Engineer: The target is molybdenum cofactor cytidylyltransferase from Sulfobacillus.

Target sequence: MGANASMPSAVTVVLAAGLARRMGQAKPTLPWNGITLLDHVVHTASRADTPVVTVVDHRVRPTTAFWVENPDPSQGVASSIQTGVRWVREHWGAVPVQVLLADQPFVTADDIRRIWDAFEARPDSVHAVRPFYDGIPGHPVVFDARFDAVIFSLAGDRGLGAVWSSRPEVMGVPVAVGKSRPHPATDIDTPADYQQALAWLAQQSE

Starting minibinder: DALDRLYGQVLYYLFLVFFRAYRKGKMKKLEKHRKRLIELGDEIQETKDPEKKLELIKQMLEEAKKAAEEAAKQ

In silico complex, binder last:
Amino acid sequence: MGANASMPSAVTVVLAAGLARRMGQAKPTLPWNGITLLDHVVHTASRADTPVVTVVDHRVRPTTAFWVENPDPSQGVASSIQTGVRWVREHWGAVPVQVLLADQPFVTADDIRRIWDAFEARPDSVHAVRPFYDGIPGHPVVFDARFDAVIFSLAGDRGLGAVWSSRPEVMGVPVAVGKSRPHPATDIDTPADYQQALAWLAQQSE
Amino acid sequence: DALDRLYGQVLYYLFLVFFRAYRKGKMKKLEKHRKRLIELGDEIQETKDPEKKLELIKQMLEEAKKAAEEAAKQ
């Protein structure tokens, strides 16, 4: 193992805990294009050339070696984000973090690249960058360690909106989606959502 | 803290090994290693004893080296 002096310059956190409640099964394990939904999102995230930490509950294990368990996913998405960021700070320090959701499979590598480009070019006053897909805030959210205080102030599902709301240190990147593809903020919450998403995937030849 | 940083370094090495293998279509060759590494990760997260945790991290690094060697074979 020669050059183990290298630490990642950034990390992706994929949120995959607590995603089973409405589906009656663990959503991250649902089949998606020959693999699982979780593995699809992890593979999309790899286009940022970062290691990926998956935040999971006890029923989910990704095919990657990088995961951390949220001990109480019933407290909502904020607790999962905090679990992932805490782990990153403990093991890799104050590197930028990208957040993605395992139940939003329509975020593309181009979306990720666009947000990272904006993050790298951001003014010093900007701590976090996120897309607005036809005016709807979405993922990825990318932030540096100065944003940690905001992350650790979040609570429940209500706290998630504060990350993407009109904070002066958060820069929005408008992205026009229209009808060219499924909306990137589309969640898979119900069996009907999943069937509709599969229908779209089947139409997506390339 | 130092143990956490060491674990982070080992995990980043694993990412590099498996991401490269993924890009080259060699993931099936590494399935046995992947399963062992997942088991080690589970044990590391449950272990409180720093000396036992260090031993497990060293085992993880050894398994990662074996995976890298396997991925290098044609």

All structures and outcomes here are computed predictions, plausible but untested by experiment.

What does p.Phe15Met, in the binder's first helix, do?

Analyst: It scores below the starting design, which remains the incumbent. Phe15 rests against the target's loop residues Thr50 and Pro51, whereas the methionine variant has no reliable placement. A flexible chain may cover this patch less well than a broad ring.

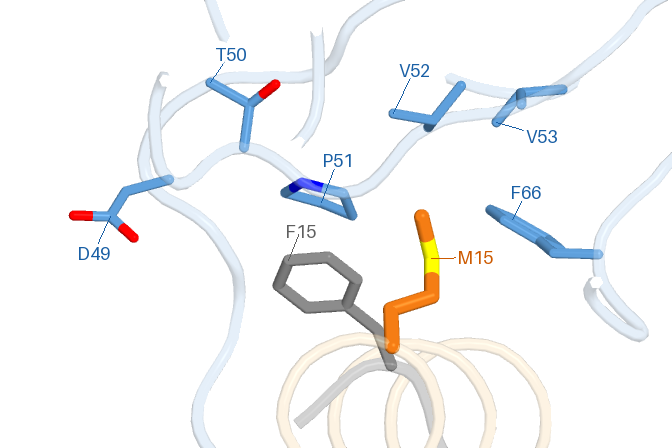
Binder p.Phe15Met near target Thr50 and Pro51, with the old side chain gray, the new one orange and target residues blue. These views use one predicted model apiece and draw its polar contacts as dashes; the text counts only contacts that most of the models share.

Engineer: And p.Gln9Lys, on the same helix?

Analyst: The score is essentially unchanged, so Gln9 stays. Glutamine grazes target Met7 and Trp92; lysine sits more firmly against Met7, to no evident benefit.

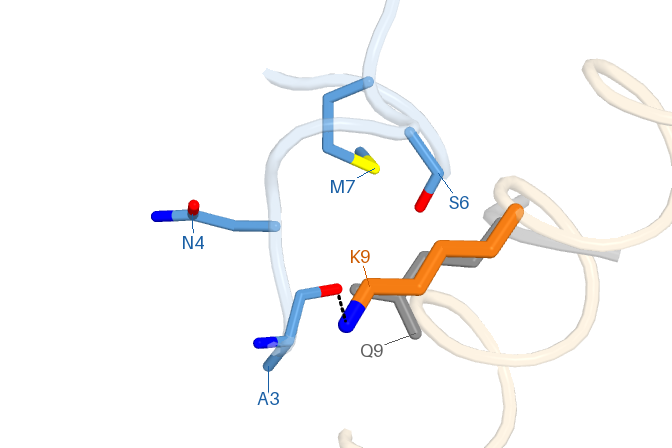
Binder p.Gln9Lys with target Ser6 and Met7.

Engineer: What about p.Asp4Asn, near that helix's beginning?

Analyst: It is far superior by the score and becomes the incumbent. Asp4 touches target His91 but lies close to the negatively charged Glu90 on the same target helix. Asparagine keeps the His91 contact with a similar shape and no charge, probably relieving repulsion. Binder Tyr12 also gains contact with target Ala5.

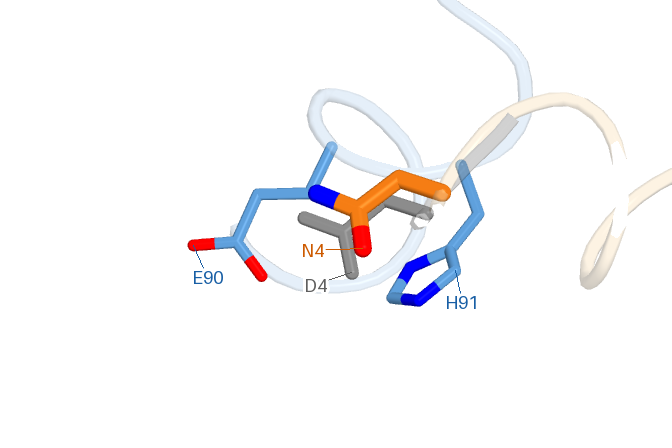
Binder p.Asp4Asn beside target Glu90 and His91.

Engineer: With Asn4 in place, how does p.Gly8Leu fare?

Analyst: The calculation strongly disfavors it. Gly8, in the first helix, hydrogen-bonds through its backbone to target Trp92. With leucine, no dependable binding arrangement emerges, suggesting that this close approach leaves no room for bulk.

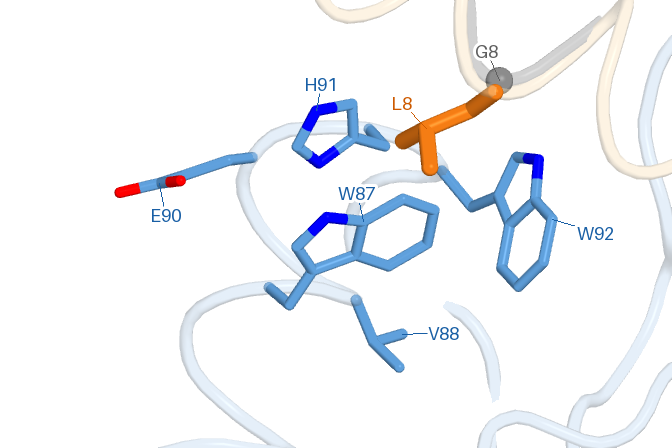
Binder p.Gly8Leu laid onto the earlier pose, with target Trp87, His91 and Trp92.

Engineer: What happens with p.Arg5Tyr?

Analyst: Predicted affinity is lower, so Arg5 stays. From the first helix, arginine only brushes target Met7 and His91, while tyrosine leans on Met7. These contacts do not explain the decline.

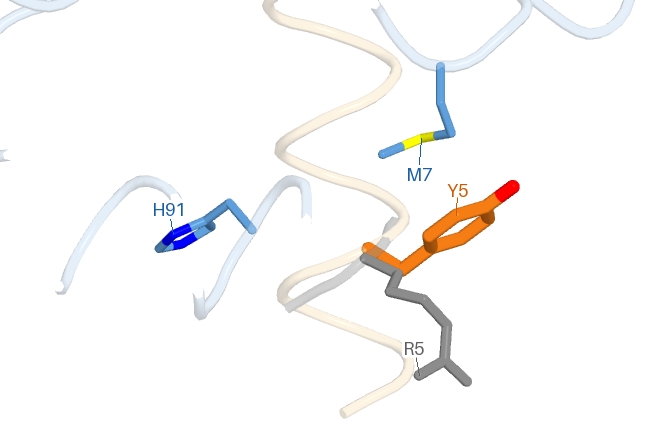
Binder p.Arg5Tyr with target Met7 and His91.

Engineer: And p.Tyr12Gln, further along the helix?

Analyst: It scores below the incumbent. Tyr12 lies against target Ala5, Met7, Pro8 and Pro51, while glutamine holds no lasting contact. The binder shifts: its Leu11 leaves target Trp87 for Thr64 and Ala65, its Tyr7 loses target His91, and its Gly8 loses the hydrogen bond. The ring seems to anchor the helix on these largely nonpolar loop residues.

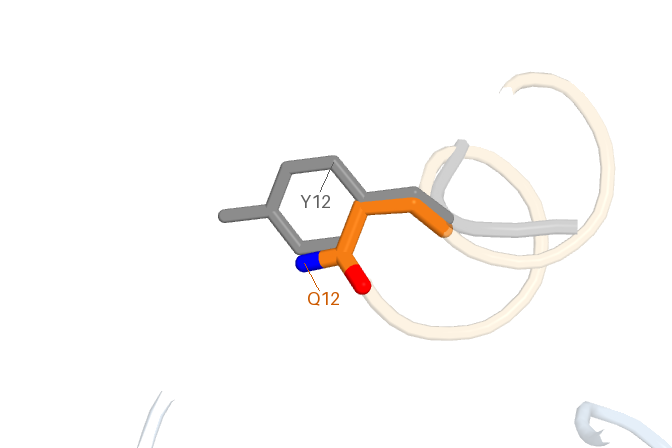
Binder p.Tyr12Gln with the old binder laid onto the new pose and no target residue near enough to draw.

Engineer: How does p.Gln9Leu compare?

Analyst: It is inferior by the score. The incumbent's Gln9 touches target Ser6 and Met7; leucine touches Met1 and Met7. The binder's second helix gains contacts with target Thr63 and Trp67, while binder Tyr22 loses target His43. This mixed exchange offers no clear cause.

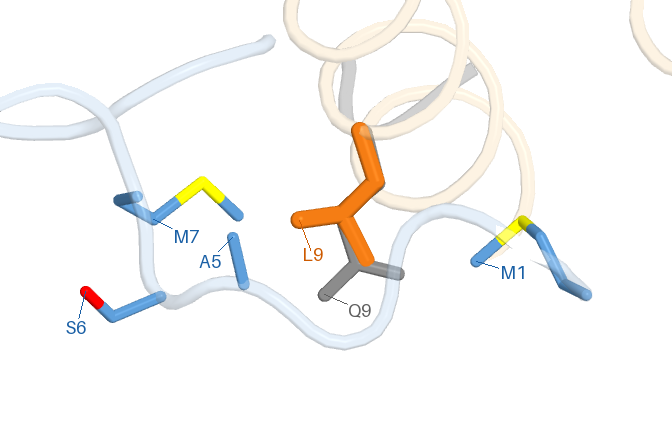
Binder p.Gln9Leu with target Met1, Ser6 and Met7.

Engineer: What does p.Gly8Ala give?

Analyst: Much lower predicted affinity. Where glycine makes its backbone hydrogen bond, alanine presses against target Phe66 and Trp92. The binder moves, separating its Tyr7 from target His91 and its Leu11 from target Trp87. Together with the leucine trial, this suggests that even a methyl group is too large here.

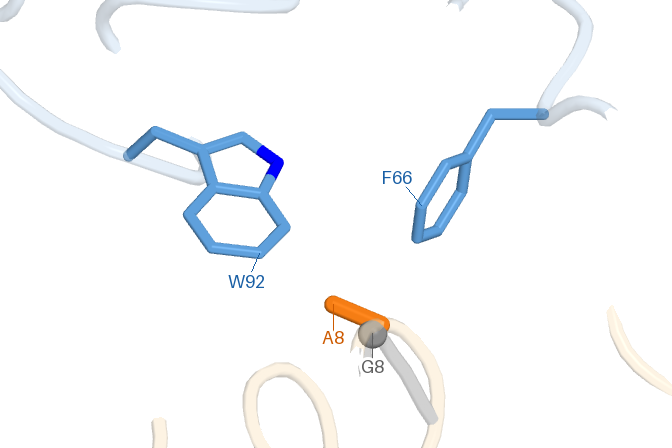
Binder p.Gly8Ala with target Phe66 and Trp92, the old binder laid onto the new pose.

Engineer: Back at binder position 4, what about p.Asn4Leu?

Analyst: It scores far below the incumbent. Asn4 rests on target His91, but the leucine variant cannot be placed with confidence. A hydrophobic group may be a poor neighbor for the target's polar Glu90 and His91.

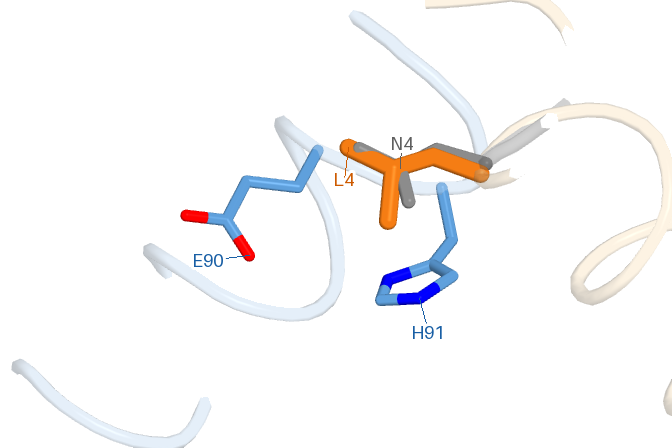
Binder p.Asn4Leu beside target Glu90 and His91.

Engineer: And p.Asn4Tyr?

Analyst: It too is heavily disfavored by the calculation, so Asn4 stays. The fit against target His91 gives way to an uncertain pose. Taken together, the variants suggest that this position suits something small, polar and uncharged.

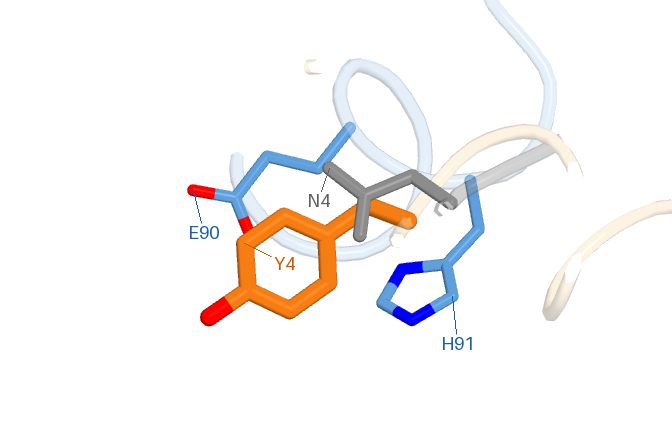
Binder p.Asn4Tyr beside target Glu90 and His91.

Engineer: How does p.Phe15Gly do?

Analyst: It is far inferior by the score. The ring that covers target Thr50 and Pro51 is gone, and no trustworthy pose remains. As with methionine, lost aromatic packing is a likely cause, and glycine may also loosen the helix.

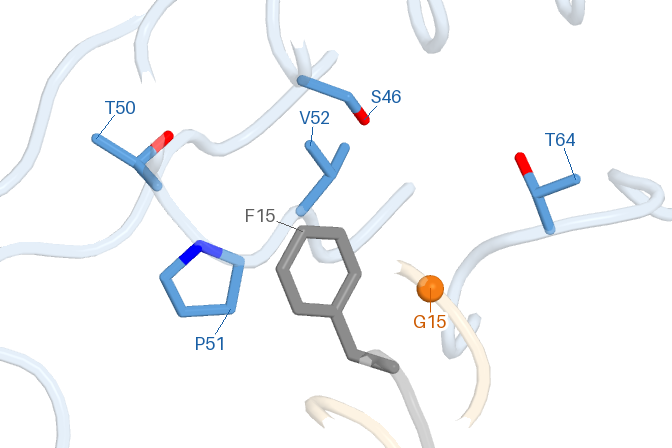
Binder p.Phe15Gly with target Thr50, Pro51 and Val52.

Engineer: In the binder's second helix, what does p.Gln45Met do?

Analyst: Predicted affinity is far lower. Gln45 lies against Trp67, on a target strand, and in the starting model also hydrogen-bonds to its backbone. Methionine leaves the binder's placement unresolved, perhaps because it lacks the amide that suits an exposed strand backbone.

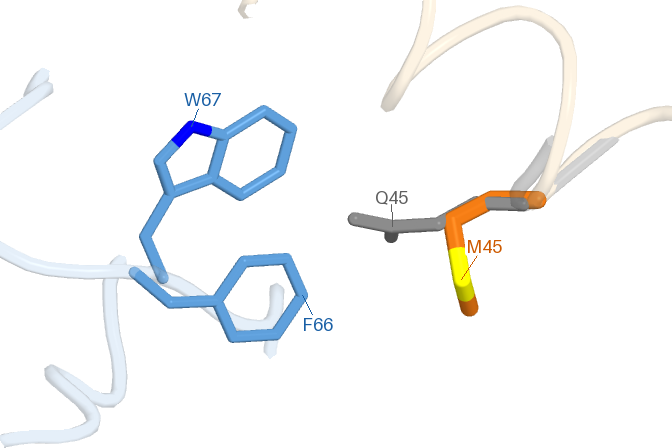
Binder p.Gln45Met laid onto the earlier pose, with target Phe66 and Trp67.

Engineer: What about p.Phe19Lys, in the first helix?

Analyst: It scores above the incumbent and is carried forward with Asn4. Phenylalanine sits against target Ser46, whereas lysine forms a salt bridge with target Asp49. A positive charge appears to suit this polar, acidic spot better than a hydrophobic ring.

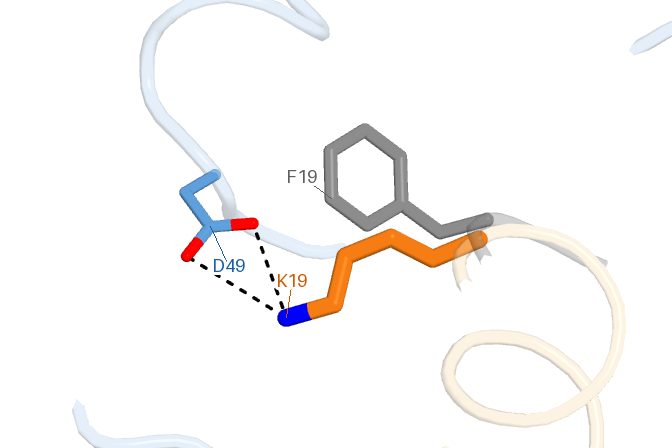
Binder p.Phe19Lys with target Asp49, the old binder laid onto the new pose.

Engineer: How does p.Gln9Lys fare on this background?

Analyst: It again scores about level, and the incumbent stands. Both side chains skim target Met7 and Trp92, and glutamine also grazes Ser6. Binder Arg23 gains a salt bridge with target Asp49, without a clear advantage overall.

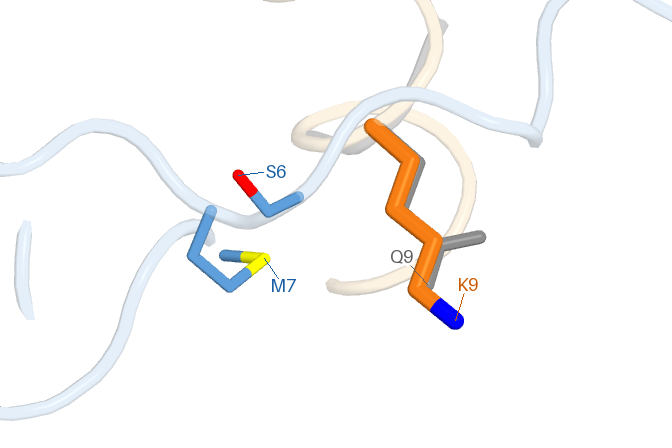
Binder p.Gln9Lys near target Ser6 and Met7.

Engineer: And p.Leu14Val, also in the first helix?

Analyst: The calculation favors it, making it the incumbent. Leu14 has no persistent target contact, but valine meets target Phe66. Binder Leu11 also gains target Trp92, and binder Ile38 gains target Ala65 and Phe66. The shorter side chain may let both helices settle closer.

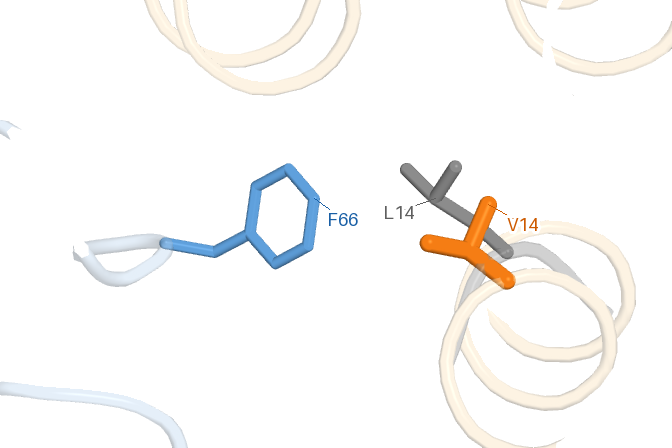
Binder p.Leu14Val beside target Phe66.

Engineer: Which design ranks highest overall?

Analyst: The one combining the substitutions p.Asp4Asn, p.Leu14Val and p.Phe19Lys. It scores far above the start, and its interface is predicted with confidence.

Final sequence: DALNRLYGQVLYYVFLVFKRAYRKGKMKKLEKHRKRLIELGDEIQETKDPEKKLELIKQMLEEAKKAAEEAAKQ

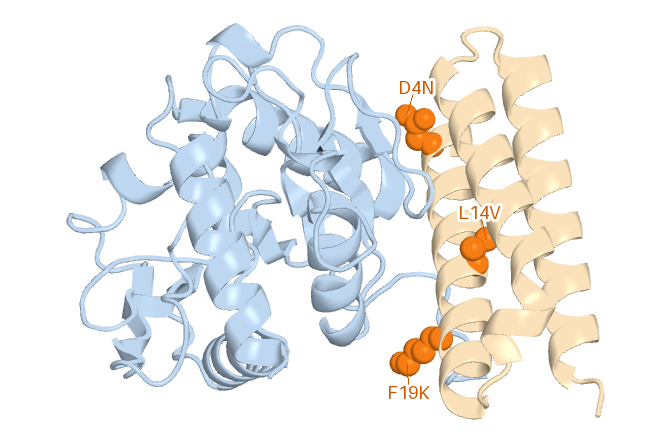
The whole final complex, target pale blue and binder pale orange, with the side chains that differ from the start as orange spheres.

Engineer: What does this target want from a binder?

Analyst: The predictions favor a helix fitted closely against the target's Phe66, Trp87, His91 and Trp92. Binder Tyr7 and Leu11 supply aromatic and hydrophobic packing there, with glycine at position 8 and a compact valine at 14. Rings are preferred at binder positions 12 and 15, covering the target loops around Pro8 and Pro51. From the second helix, Ile38 adds nonpolar contact with target Phe66, and the Gln45 amide bonds to the backbone of target Trp67.

Near the target's acidic residues, the predictions favor a small neutral amide at binder position 4 and lysine over phenylalanine at 19. The lysine's salt bridge is not among the final model's contacts, however, so that explanation is tentative.

In the binder, they disfavor negative charge or bulky hydrophobic groups at 4, added bulk at 8, loss of the rings at 12 or 15, and methionine at 45. Extra contact with target Met7 from binder positions 5 or 9 brings no predicted gain.